User: The target is the regulatory protein RecX, or possibly one domain of it, from an unclassified Zixibacteria bacterium, and the binder is a nanobody.

Target: MPASLVITKITPQKNNLHRKSVFINGKFAFGADEVLVQEFHLEEDKRLSPKELKQILWSADREKLKEKAYRYLAIRPRSEKELRQKLRLKGAGAKLIEDVVGDLKDKGLIDDQKFAASWAESRMANKPMGKFLLKRELLQKGIQKETIERVVRDKYAEADEVELARNLLRRKARMYKNPEDVKIKKRMADFLLRRGFSYEVVRQAIKGIEELAE

Starting nanobody: DVQLVESGGGLVQPGGSLRLSCAASGRTISDYAMGWFRQAPGKEREFVVAIYAIGLILDAVSLEGRFTISRDNAKNTVYLQINSLRPEDTAVYYCASGRGELFYTNQFARNFDYWGQGTLVTVSS

Structure prediction before any mutation:
Amino acid sequence: MPASLVITKITPQKNNLHRKSVFINGKFAFGADEVLVQEFHLEEDKRLSPKELKQILWSADREKLKEKAYRYLAIRPRSEKELRQKLRLKGAGAKLIEDVVGDLKDKGLIDDQKFAASWAESRMANKPMGKFLLKRELLQKGIQKETIERVVRDKYAEADEVELARNLLRRKARMYKNPEDVKIKKRMADFLLRRGFSYEVVRQAIKGIEELAE
Amino acid sequence: DVQLVESGGGLVQPGGSLRLSCAASGRTISDYAMGWFRQAPGKEREFVVAIYAIGLILDAVSLEGRFTISRDNAKNTVYLQINSLRPEDTAVYYCASGRGELFYTNQFARNFDYWGQGTLVTVSS
């Protein structure tokens, strides 16, 4: 025979007076924000059906997960993939994650197009790179192919990729005495390839350095 | 010394049904949270369903109500009824026991302190 579910005590939480501890049948059951307590009219001696309790628990967990998501986003913008992964690591179930992430997307608090553009801007300002490396980083962040292509196209429409490569070589070349040496050219080419530049850009950048040195 | 022993696993055809049993000793199951988890090959262990001391049942919504937990307090045994079996239900099924604090989204393994050895359910394709 199923036991009656009765709220036996509601007490303030020790370090957060806006949150309450709710006790059912003499045992601690869950924590809830004051807003939730008011929304569901939670009070001592209230009887709850199993269905009502499940609704309350869902709403409590949803609010707790949203608070965690807001904290992550307050530090910096995040891609949808990154946020989902962080929430999964906090133990949230898939349906709850879908609900919270959907709400955040509707509110514009996660937006992969804005994230990708901001990521590209910040990376190029701090450590310039070729197209291939930027595409790879955005792919790792879970950005859709169409968005990656647009962001990279827009970012490199303003920038001369060959000149970016040459500037990186000029900083590196301060360490080289003879840029005409075949071994030095190979090291320069390998460096640029690791930085995400295409073979064509690498070839043009190295060729231009030779012309400047003359 | 708490022991949980699962039984009733085996090979079944799609669309069939199976009942798993978990015989407990060292704990009175009506005083604790009792739950079922499963682990498919190459995947993380996932929550299926639990019954709490207060009588509340919480289940994974993605399983569409095909999994039903029950308990027989006289036998100190918990059951998992699996209906409409599908090939993706193939997994090792684990019985678990915990102290019964309610967490809807935190039904992860860390809330359960005793575990059975598991019983394999294979659904043929």
């Amino acid at each position: 025979m199923p036991a009656s579910l009765v709220i036996t005590k509601i007490t303030p939480q020790k370090n957060n007076l806006h949150r309450k501890s709710v006790f059912i049948n003499g045992k601690f059951a869950f924590g809830a924000d004051e807003v939730l307590v008011q929304e569901f009219h939670l009070e001592e001696d209230k009887r709850l059906s199993p269905k009502e309790l499940k609704q309350i628990l869902w709403s409590a967990d949803r609010e707790k997960l949203k608070e965690k998501a807001y904290r992550y986003l307050a530090i910096r913008p995040r891609s949808e993939k990154e946020l989902r992964q962080k929430l999964r690591l906090k133990g949230a179930g898939a349906k709850l994650i879908e609900d919270v992430v959907g709400d955040l997307k509707d509110k514009g608090l996660i937006d992969d197009q804005k994230f990708a553009a901001s990521w590209a801007e910040s990376r190029m300002a701090n450590k310039p790179m070729g197209k291939f490396l930027l595409k790879r980083e955005l792919l790792q962040k879970g950005i859709q192919k169409e968005t990656i292509e647009r962001v990279v196209r827009d970012k490199y429409a303003e920038a001369d990729e060959v000149e970016l490569a040459r500037n990186l070589l000029r900083r590196k070349a301060r360490m080289y005495k003879n840029p005409e040496d075949v071994k030095i050219k190979k090291r320069m080419a390998d460096f640029l390839l690791r930085r995400g530049f295409s073979y064509e850009v690498v070839r043009q950048a190295i060729k231009g350095i030779e012309e400047l040195a003359e | 010394d708490v022991q949980l022993v699962e039984s009733g696993g085996g090979l079944v055809q799609p669309g069939g049904s199976l009942r798993l049993s978990c015989a407990a000793s060292g704990r009175t199951i009506s005083d604790y949270a009792m739950g079922w988890f499963r682990q498919a090959p190459g995947k993380e262990r996932e929550f299926v369903v639990a019954i709490y001391a207060i009588g509340l049942i919480l289940d994974a919504v993605s399983l569409e109500g095909r999994f039903t937990i029950s308990r027989d307090n006289a036998k100190n045994t918990v059951y998992l009824q699996i209906n409409s079996l599908r090939p993706e239900d193939t997994a090792v099924y684990y019985c678990a026991s915990g102290r019964g604090e309610l967490f809807y989204t935190n039904q992860f393994a860390r809330n359960f302190d005793y575990w059975g050895q598991g019983t394999l359910v294979t659904v043929s394709s």

How does this design sit?

Reply: Every structure and outcome here comes from prediction, and no binding has been measured. Numbering is sequential along each chain, not an antibody scheme.

The nanobody's CDR3 loop makes most of the contact. Its Leu102 and Tyr104 lie against target Leu57, Tyr104 and Thr105 hydrogen-bond to target Asp61, and Phe108 rests on the target's Gly91–Ala92 loop. From CDR2, Leu56 and Leu58 meet target Pro50, Leu53 and Lys54.

User: The first trial changes the nanobody's isoleucine 54 to leucine and phenylalanine 103 to lysine. What happens?

Reply: The modelled interaction gets weaker, with no reliable pose. Ile54 only grazes target Leu5 and Leu53, and Phe103 target Asp61 and Lys64, so the old contacts explain little.

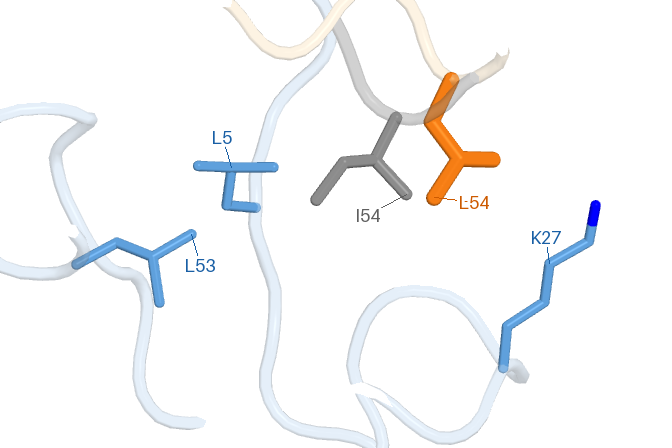
Isoleucine 54 to leucine near target Leu5, Lys27 and Leu53, with the old side chain gray, the new one orange and target residues blue. In every panel, a dashed line is a polar contact in that particular model; the text counts only contacts that most of the models share.

User: What about aspartate 31 to glutamate, tyrosine 104 to aspartate and threonine 105 to asparagine?

Reply: That is a predicted loss, and the pose is uncertain. Tyr104 covers target Leu57 and Trp58. Aspartate suits that greasy surface poorly and may repel target Asp61, though the other substitutions could contribute.

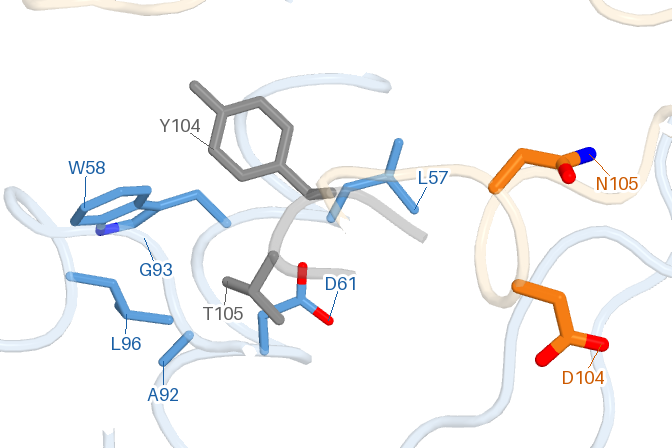
Tyrosine 104 to aspartate and threonine 105 to asparagine, overlaid on the earlier pose near target Leu57, Trp58 and Asp61.

User: And leucine 102 to methionine with tyrosine 104 to methionine?

Reply: The modelled interaction gets stronger, making this the best design so far. Met102 keeps target Ala29 and Leu57, reaches Leu53 and adds a backbone hydrogen bond with Ala29. Met104 retains the tyrosine's contacts and adds target Lys54. Flexible nonpolar chains may follow this surface more closely.

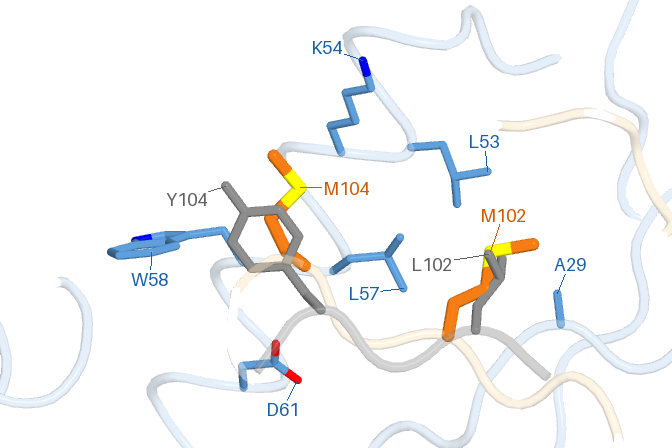
Leucine 102 and tyrosine 104 to methionine, beside target Ala29, Leu53, Lys54, Leu57 and Trp58.

User: From there, phenylalanine 103 to leucine, threonine 105 to glutamine and phenylalanine 108 to leucine?

Reply: A predicted loss follows, without a dependable pose. The original residues touch target Asp61, Trp58 and the Gly91–Ala92 loop respectively, and their effects cannot be separated here.

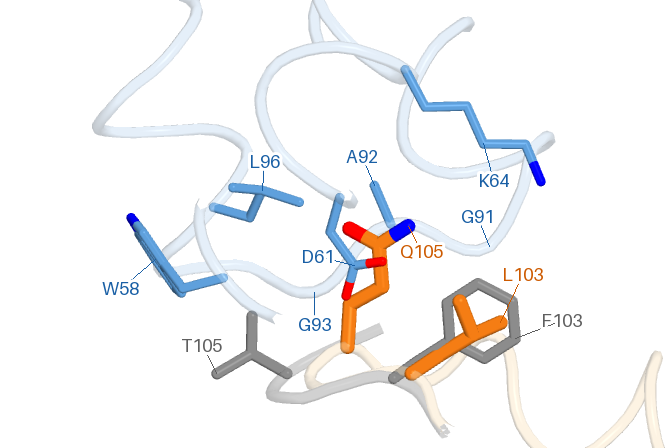
Threonine 105 to glutamine and phenylalanine 103 to leucine, near target Trp58, Asp61 and Lys64.

User: Suppose methionine 102 to isoleucine accompanies threonine 105 to glutamine and phenylalanine 108 to leucine?

Reply: This brings a predicted gain and becomes the best design so far. Where threonine touches only target Trp58, the longer Gln105 also meets Leu96 and forms backbone hydrogen bonds with Asp61 and Gly93. Ile102 gives up target Leu53, and Leu108 gives up Ala92. The previous loss therefore seems to depend on what occupies nanobody positions 102 and 103.

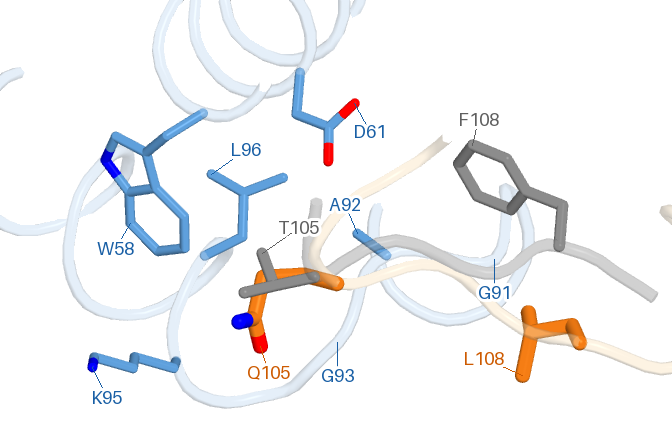
Threonine 105 to glutamine and phenylalanine 108 to leucine, near target Trp58, Asp61, Gly91, Gly93 and Leu96.

User: Next, aspartate 31 to asparagine, isoleucine 102 to methionine and phenylalanine 103 to leucine?

Reply: The modelled interaction gets much weaker, and placement is uncertain. Asp31 in CDR1 forms a salt bridge with target Lys27, which neutral asparagine cannot preserve. That may be part of the cost.

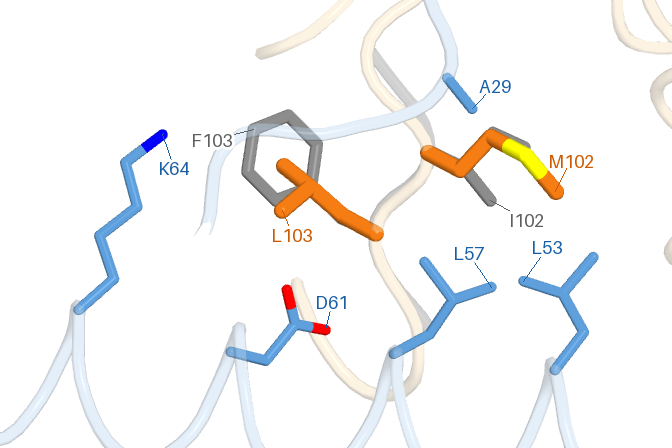
Isoleucine 102 to methionine and phenylalanine 103 to leucine, near target Ala29, Leu57 and Asp61.

User: How about glycine 100 to glutamine with phenylalanine 103 to isoleucine?

Reply: The prediction is a loss. Gln100, like glycine, only skims the target near Phe28, and Ile103 makes no lasting contact. Nanobody Met104 also leaves target Trp58 and Glu101 loses its hydrogen bond to target Gly31, suggesting a disturbed CDR3.

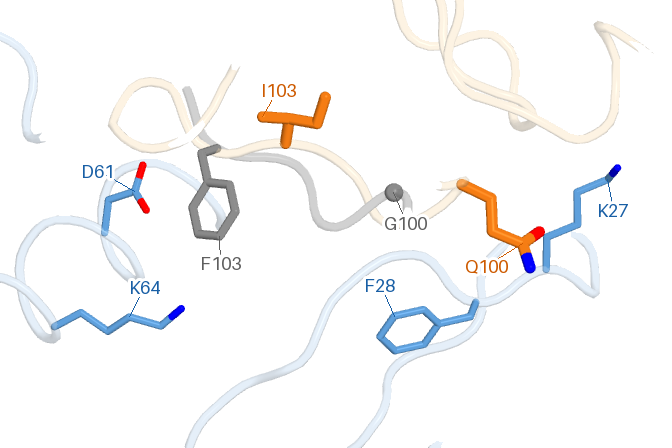
Glycine 100 to glutamine and phenylalanine 103 to isoleucine, near target Lys27, Phe28, Asp61 and Lys64.

User: Serine 30 to isoleucine, glycine 100 to tyrosine and arginine 110 to asparagine?

Reply: The predicted loss is large, with no trustworthy pose. All three original residues make only faint contact. Tyrosine might crowd target Phe28 and Ala29, or restrict a bend that glycine allows.

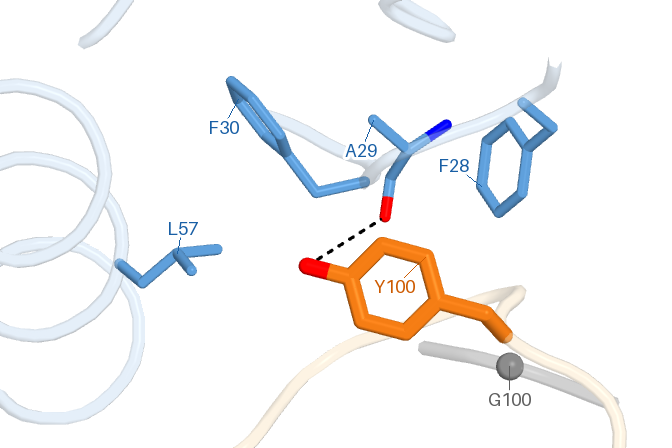
Glycine 100 to tyrosine, near target Phe28, Ala29, Phe30 and Leu57.

User: What of isoleucine 54 to asparagine, asparagine 106 to glycine and arginine 110 to glutamate?

Reply: Here the modelled interaction gets far weaker and the pose is unresolved. Ile54 lies against target Ile24, a nonpolar contact that asparagine would probably serve poorly. The other two positions sit lightly by the target's Gly91 loop, and their share is unknown.

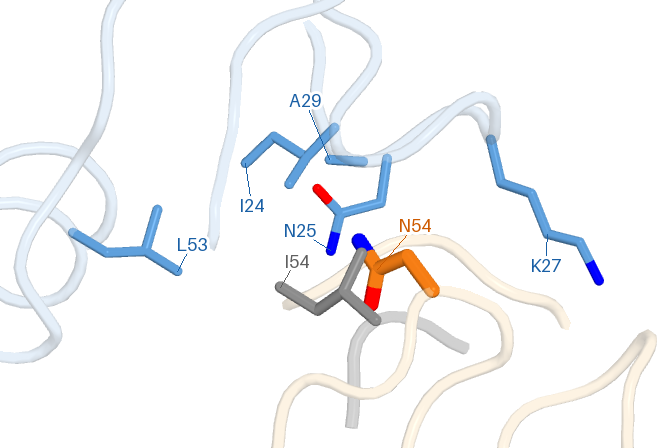
Isoleucine 54 to asparagine, near target Ile24, Asn25 and Ala29.

User: And glycine 100 to leucine with leucine 108 to phenylalanine?

Reply: That gives a large predicted loss and no reliable placement. Phenylalanine at 108, beside target Gly91, is accommodated in earlier designs, so suspicion leans toward replacing Gly100, although this trial does not isolate it.

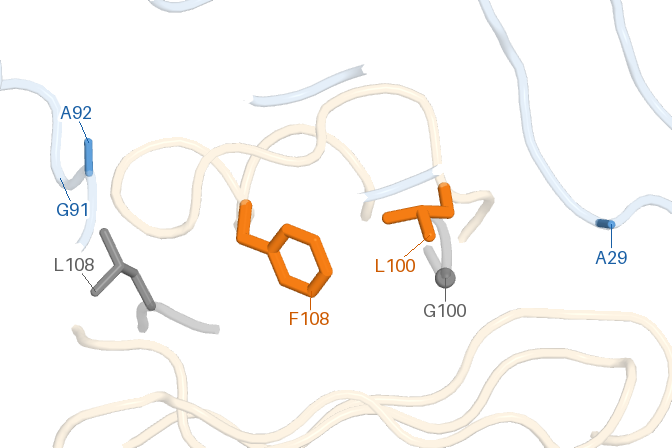
Glycine 100 to leucine and leucine 108 to phenylalanine, near target Ala29, Gly91 and Ala92.

User: Serine 30 to phenylalanine and glutamine 105 to leucine?

Reply: The modelled interaction gets weaker. Phe30 gains contact with target Lys27. Leu105 keeps the backbone bond to target Asp61 and touches Ala92, but loses Trp58, Leu96 and the bond with Gly93. Those losses plausibly outweigh the new packing.

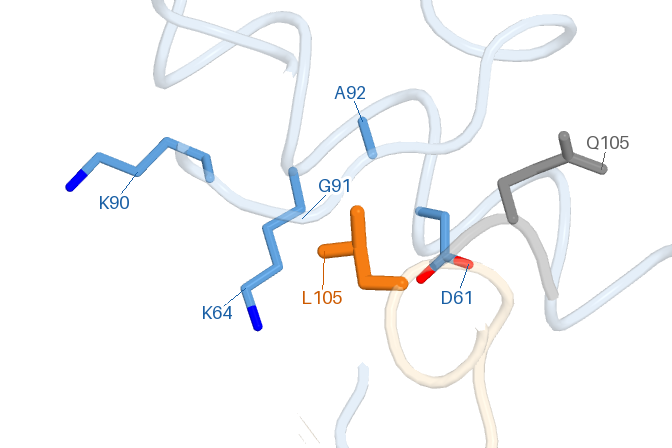
Glutamine 105 to leucine near target Asp61, Gly91 and Ala92, with the old binder overlaid on the new pose.

User: Leucine 56 to glycine, leucine 108 to alanine and arginine 110 to threonine?

Reply: A large loss is predicted, and the pose is in doubt. Leu56 rests on target Met1 and Leu108 on target Gly91, so trimming both probably removes useful packing.

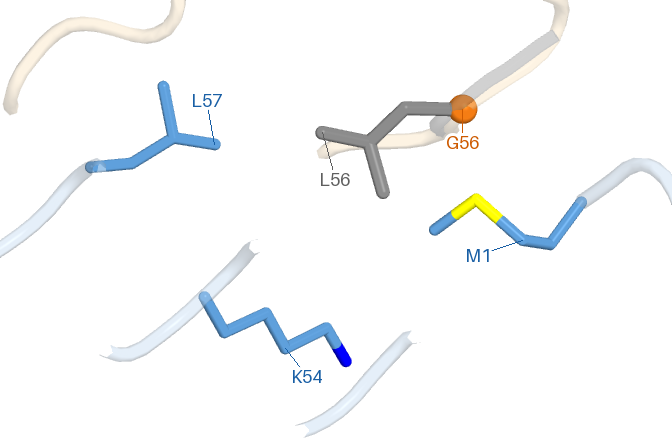
Leucine 56 to glycine, overlaid on the earlier pose near target Met1, Lys54 and Leu57.

User: What happens with alanine 33 to valine, isoleucine 102 to methionine and phenylalanine 112 to tyrosine?

Reply: The modelled interaction gets stronger, and this is now the best design so far. The pose shifts: position 102 leaves target Ala29 and Leu57 for Asp61 and Lys64, while nanobody Phe103 settles against target Phe30, Leu57 and Asp61. Positions 33 and 112 make no steady contact before or after, so any role is probably indirect. No single substitution can take the credit.

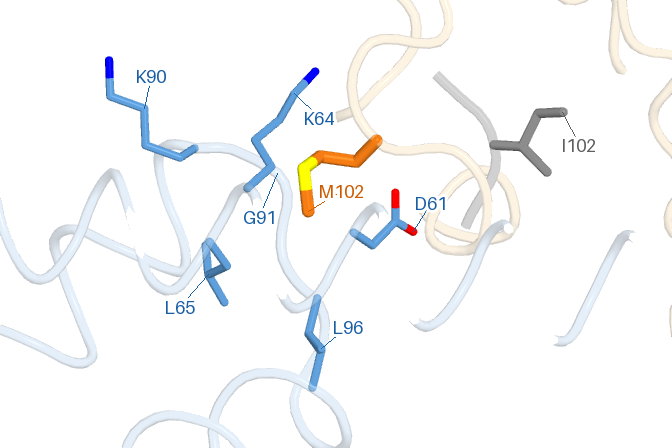
Isoleucine 102 to methionine near target Asp61, Lys64 and Leu65, with the old binder overlaid on the new pose.

User: Then methionine 102 to leucine, phenylalanine 103 to tyrosine and methionine 104 to tyrosine?

Reply: The result is a large predicted loss. Leu102 returns to target Ala29 and Leu57, Tyr103 hardly reaches the target, and nanobody Glu101 loses a hydrogen bond to target Lys64. Tyr104 keeps methionine's contacts, so the likelier cause is the loop slipping back to its earlier arrangement.

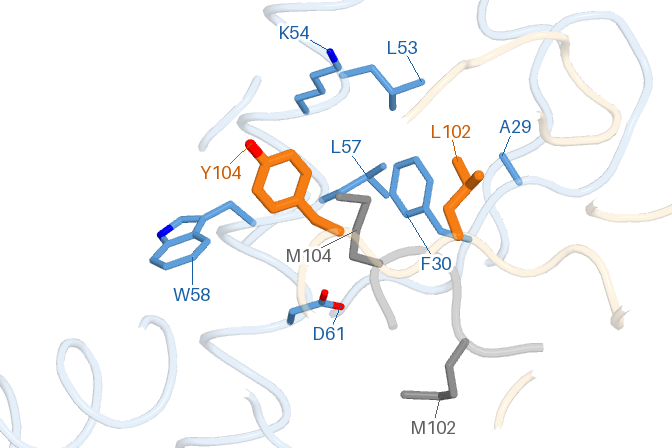
Methionine 102 to leucine and methionine 104 to tyrosine near target Ala29, Leu57 and Trp58, with the old binder overlaid on the new pose.

User: And tyrosine 52 to leucine with phenylalanine 103 to leucine?

Reply: This is a predicted gain, carried forward as the best design so far. Leu103 trades target Phe30 for Ala29, keeping Leu57 and the backbone bond to Asp61. Leu52 brushes target Leu57, where tyrosine has no steady contact, and nanobody Ile54 gains target Ile24 and Asn25. Leu103 appears in earlier losses, so it may need the shifted pose or its new partner substitution.

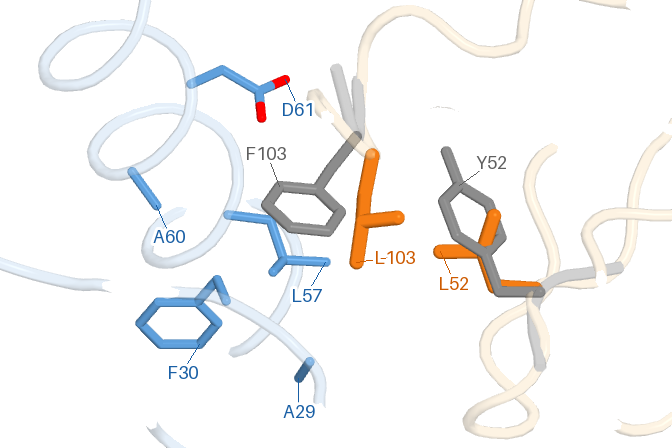
Phenylalanine 103 and tyrosine 52 to leucine, near target Ala29, Phe30, Leu57 and Asp61.

User: What about isoleucine 54 to methionine and glutamate 101 to aspartate?

Reply: The modelled interaction is essentially unchanged, so neither is kept. Met54 preserves the contacts with target Ile24, Asn25 and Ala29, and Asp101 preserves the salt bridges with target Lys64 and Lys68. Both retain the chemistry of the residue they replace.

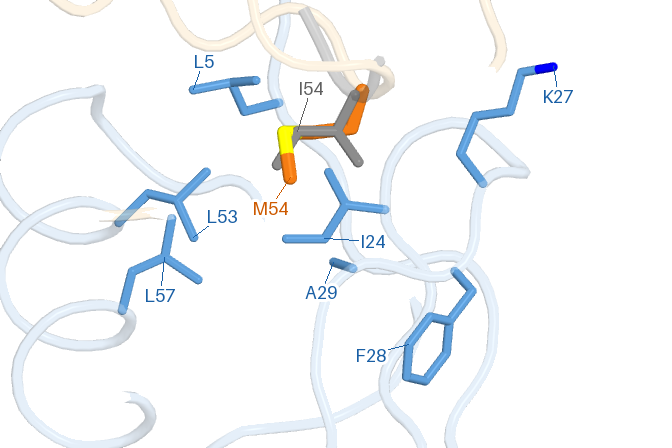
Isoleucine 54 to methionine, near target Ile24, Phe28 and Ala29.

User: Which design is best overall, and what does this target want?

Reply: It is the one that introduces Leu52 and Leu103, with a confident interface and a large predicted gain over the start. It also carries Val33, Met102, Met104, Gln105, Leu108 and Tyr112.

Final nanobody: DVQLVESGGGLVQPGGSLRLSCAASGRTISDYVMGWFRQAPGKEREFVVAILAIGLILDAVSLEGRFTISRDNAKNTVYLQINSLRPEDTAVYYCASGRGEMLMQNQLARNYDYWGQGTLVTVSS

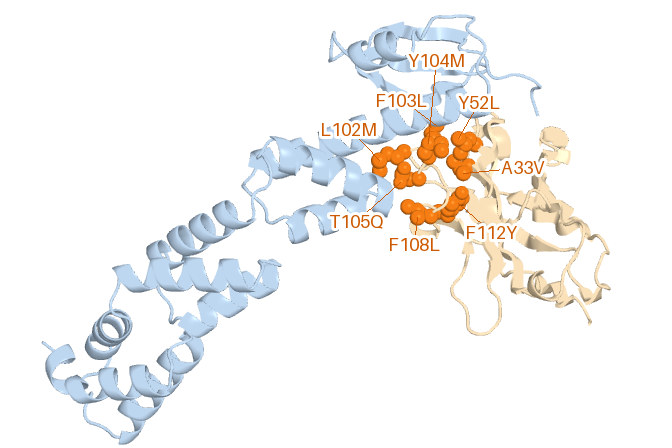
The final complex, with the target pale blue, the binder pale orange and side chains that differ from the start as orange spheres.

The predictions favor a flexible, nonpolar CDR3 core: Met102 against target Lys64, Leu65 and the Gly91 loop, Leu103 on Ala29 and Leu57, and Met104 on Lys54, Leu57 and Trp58. Target Asp61 takes hydrogen bonds from the nanobody's backbone at 103 and 104 and from polar Gln105, which also reaches target Gly93. Nanobody Arg110 and Asn111 bond to the target backbone nearby.

Around that core, they favor acidic side chains at nanobody 31 and 101, facing target Lys27 and the Lys64–Lys68 pair, and hydrophobic ones at 54 and 56, facing target Ile24 and Leu53.

They argue against enlarging Gly100, putting a charge at 103 or 104, making 54 polar, replacing Gln105 with leucine, or trimming 56 and 108. These warnings are tentative, because each substitution comes alongside others.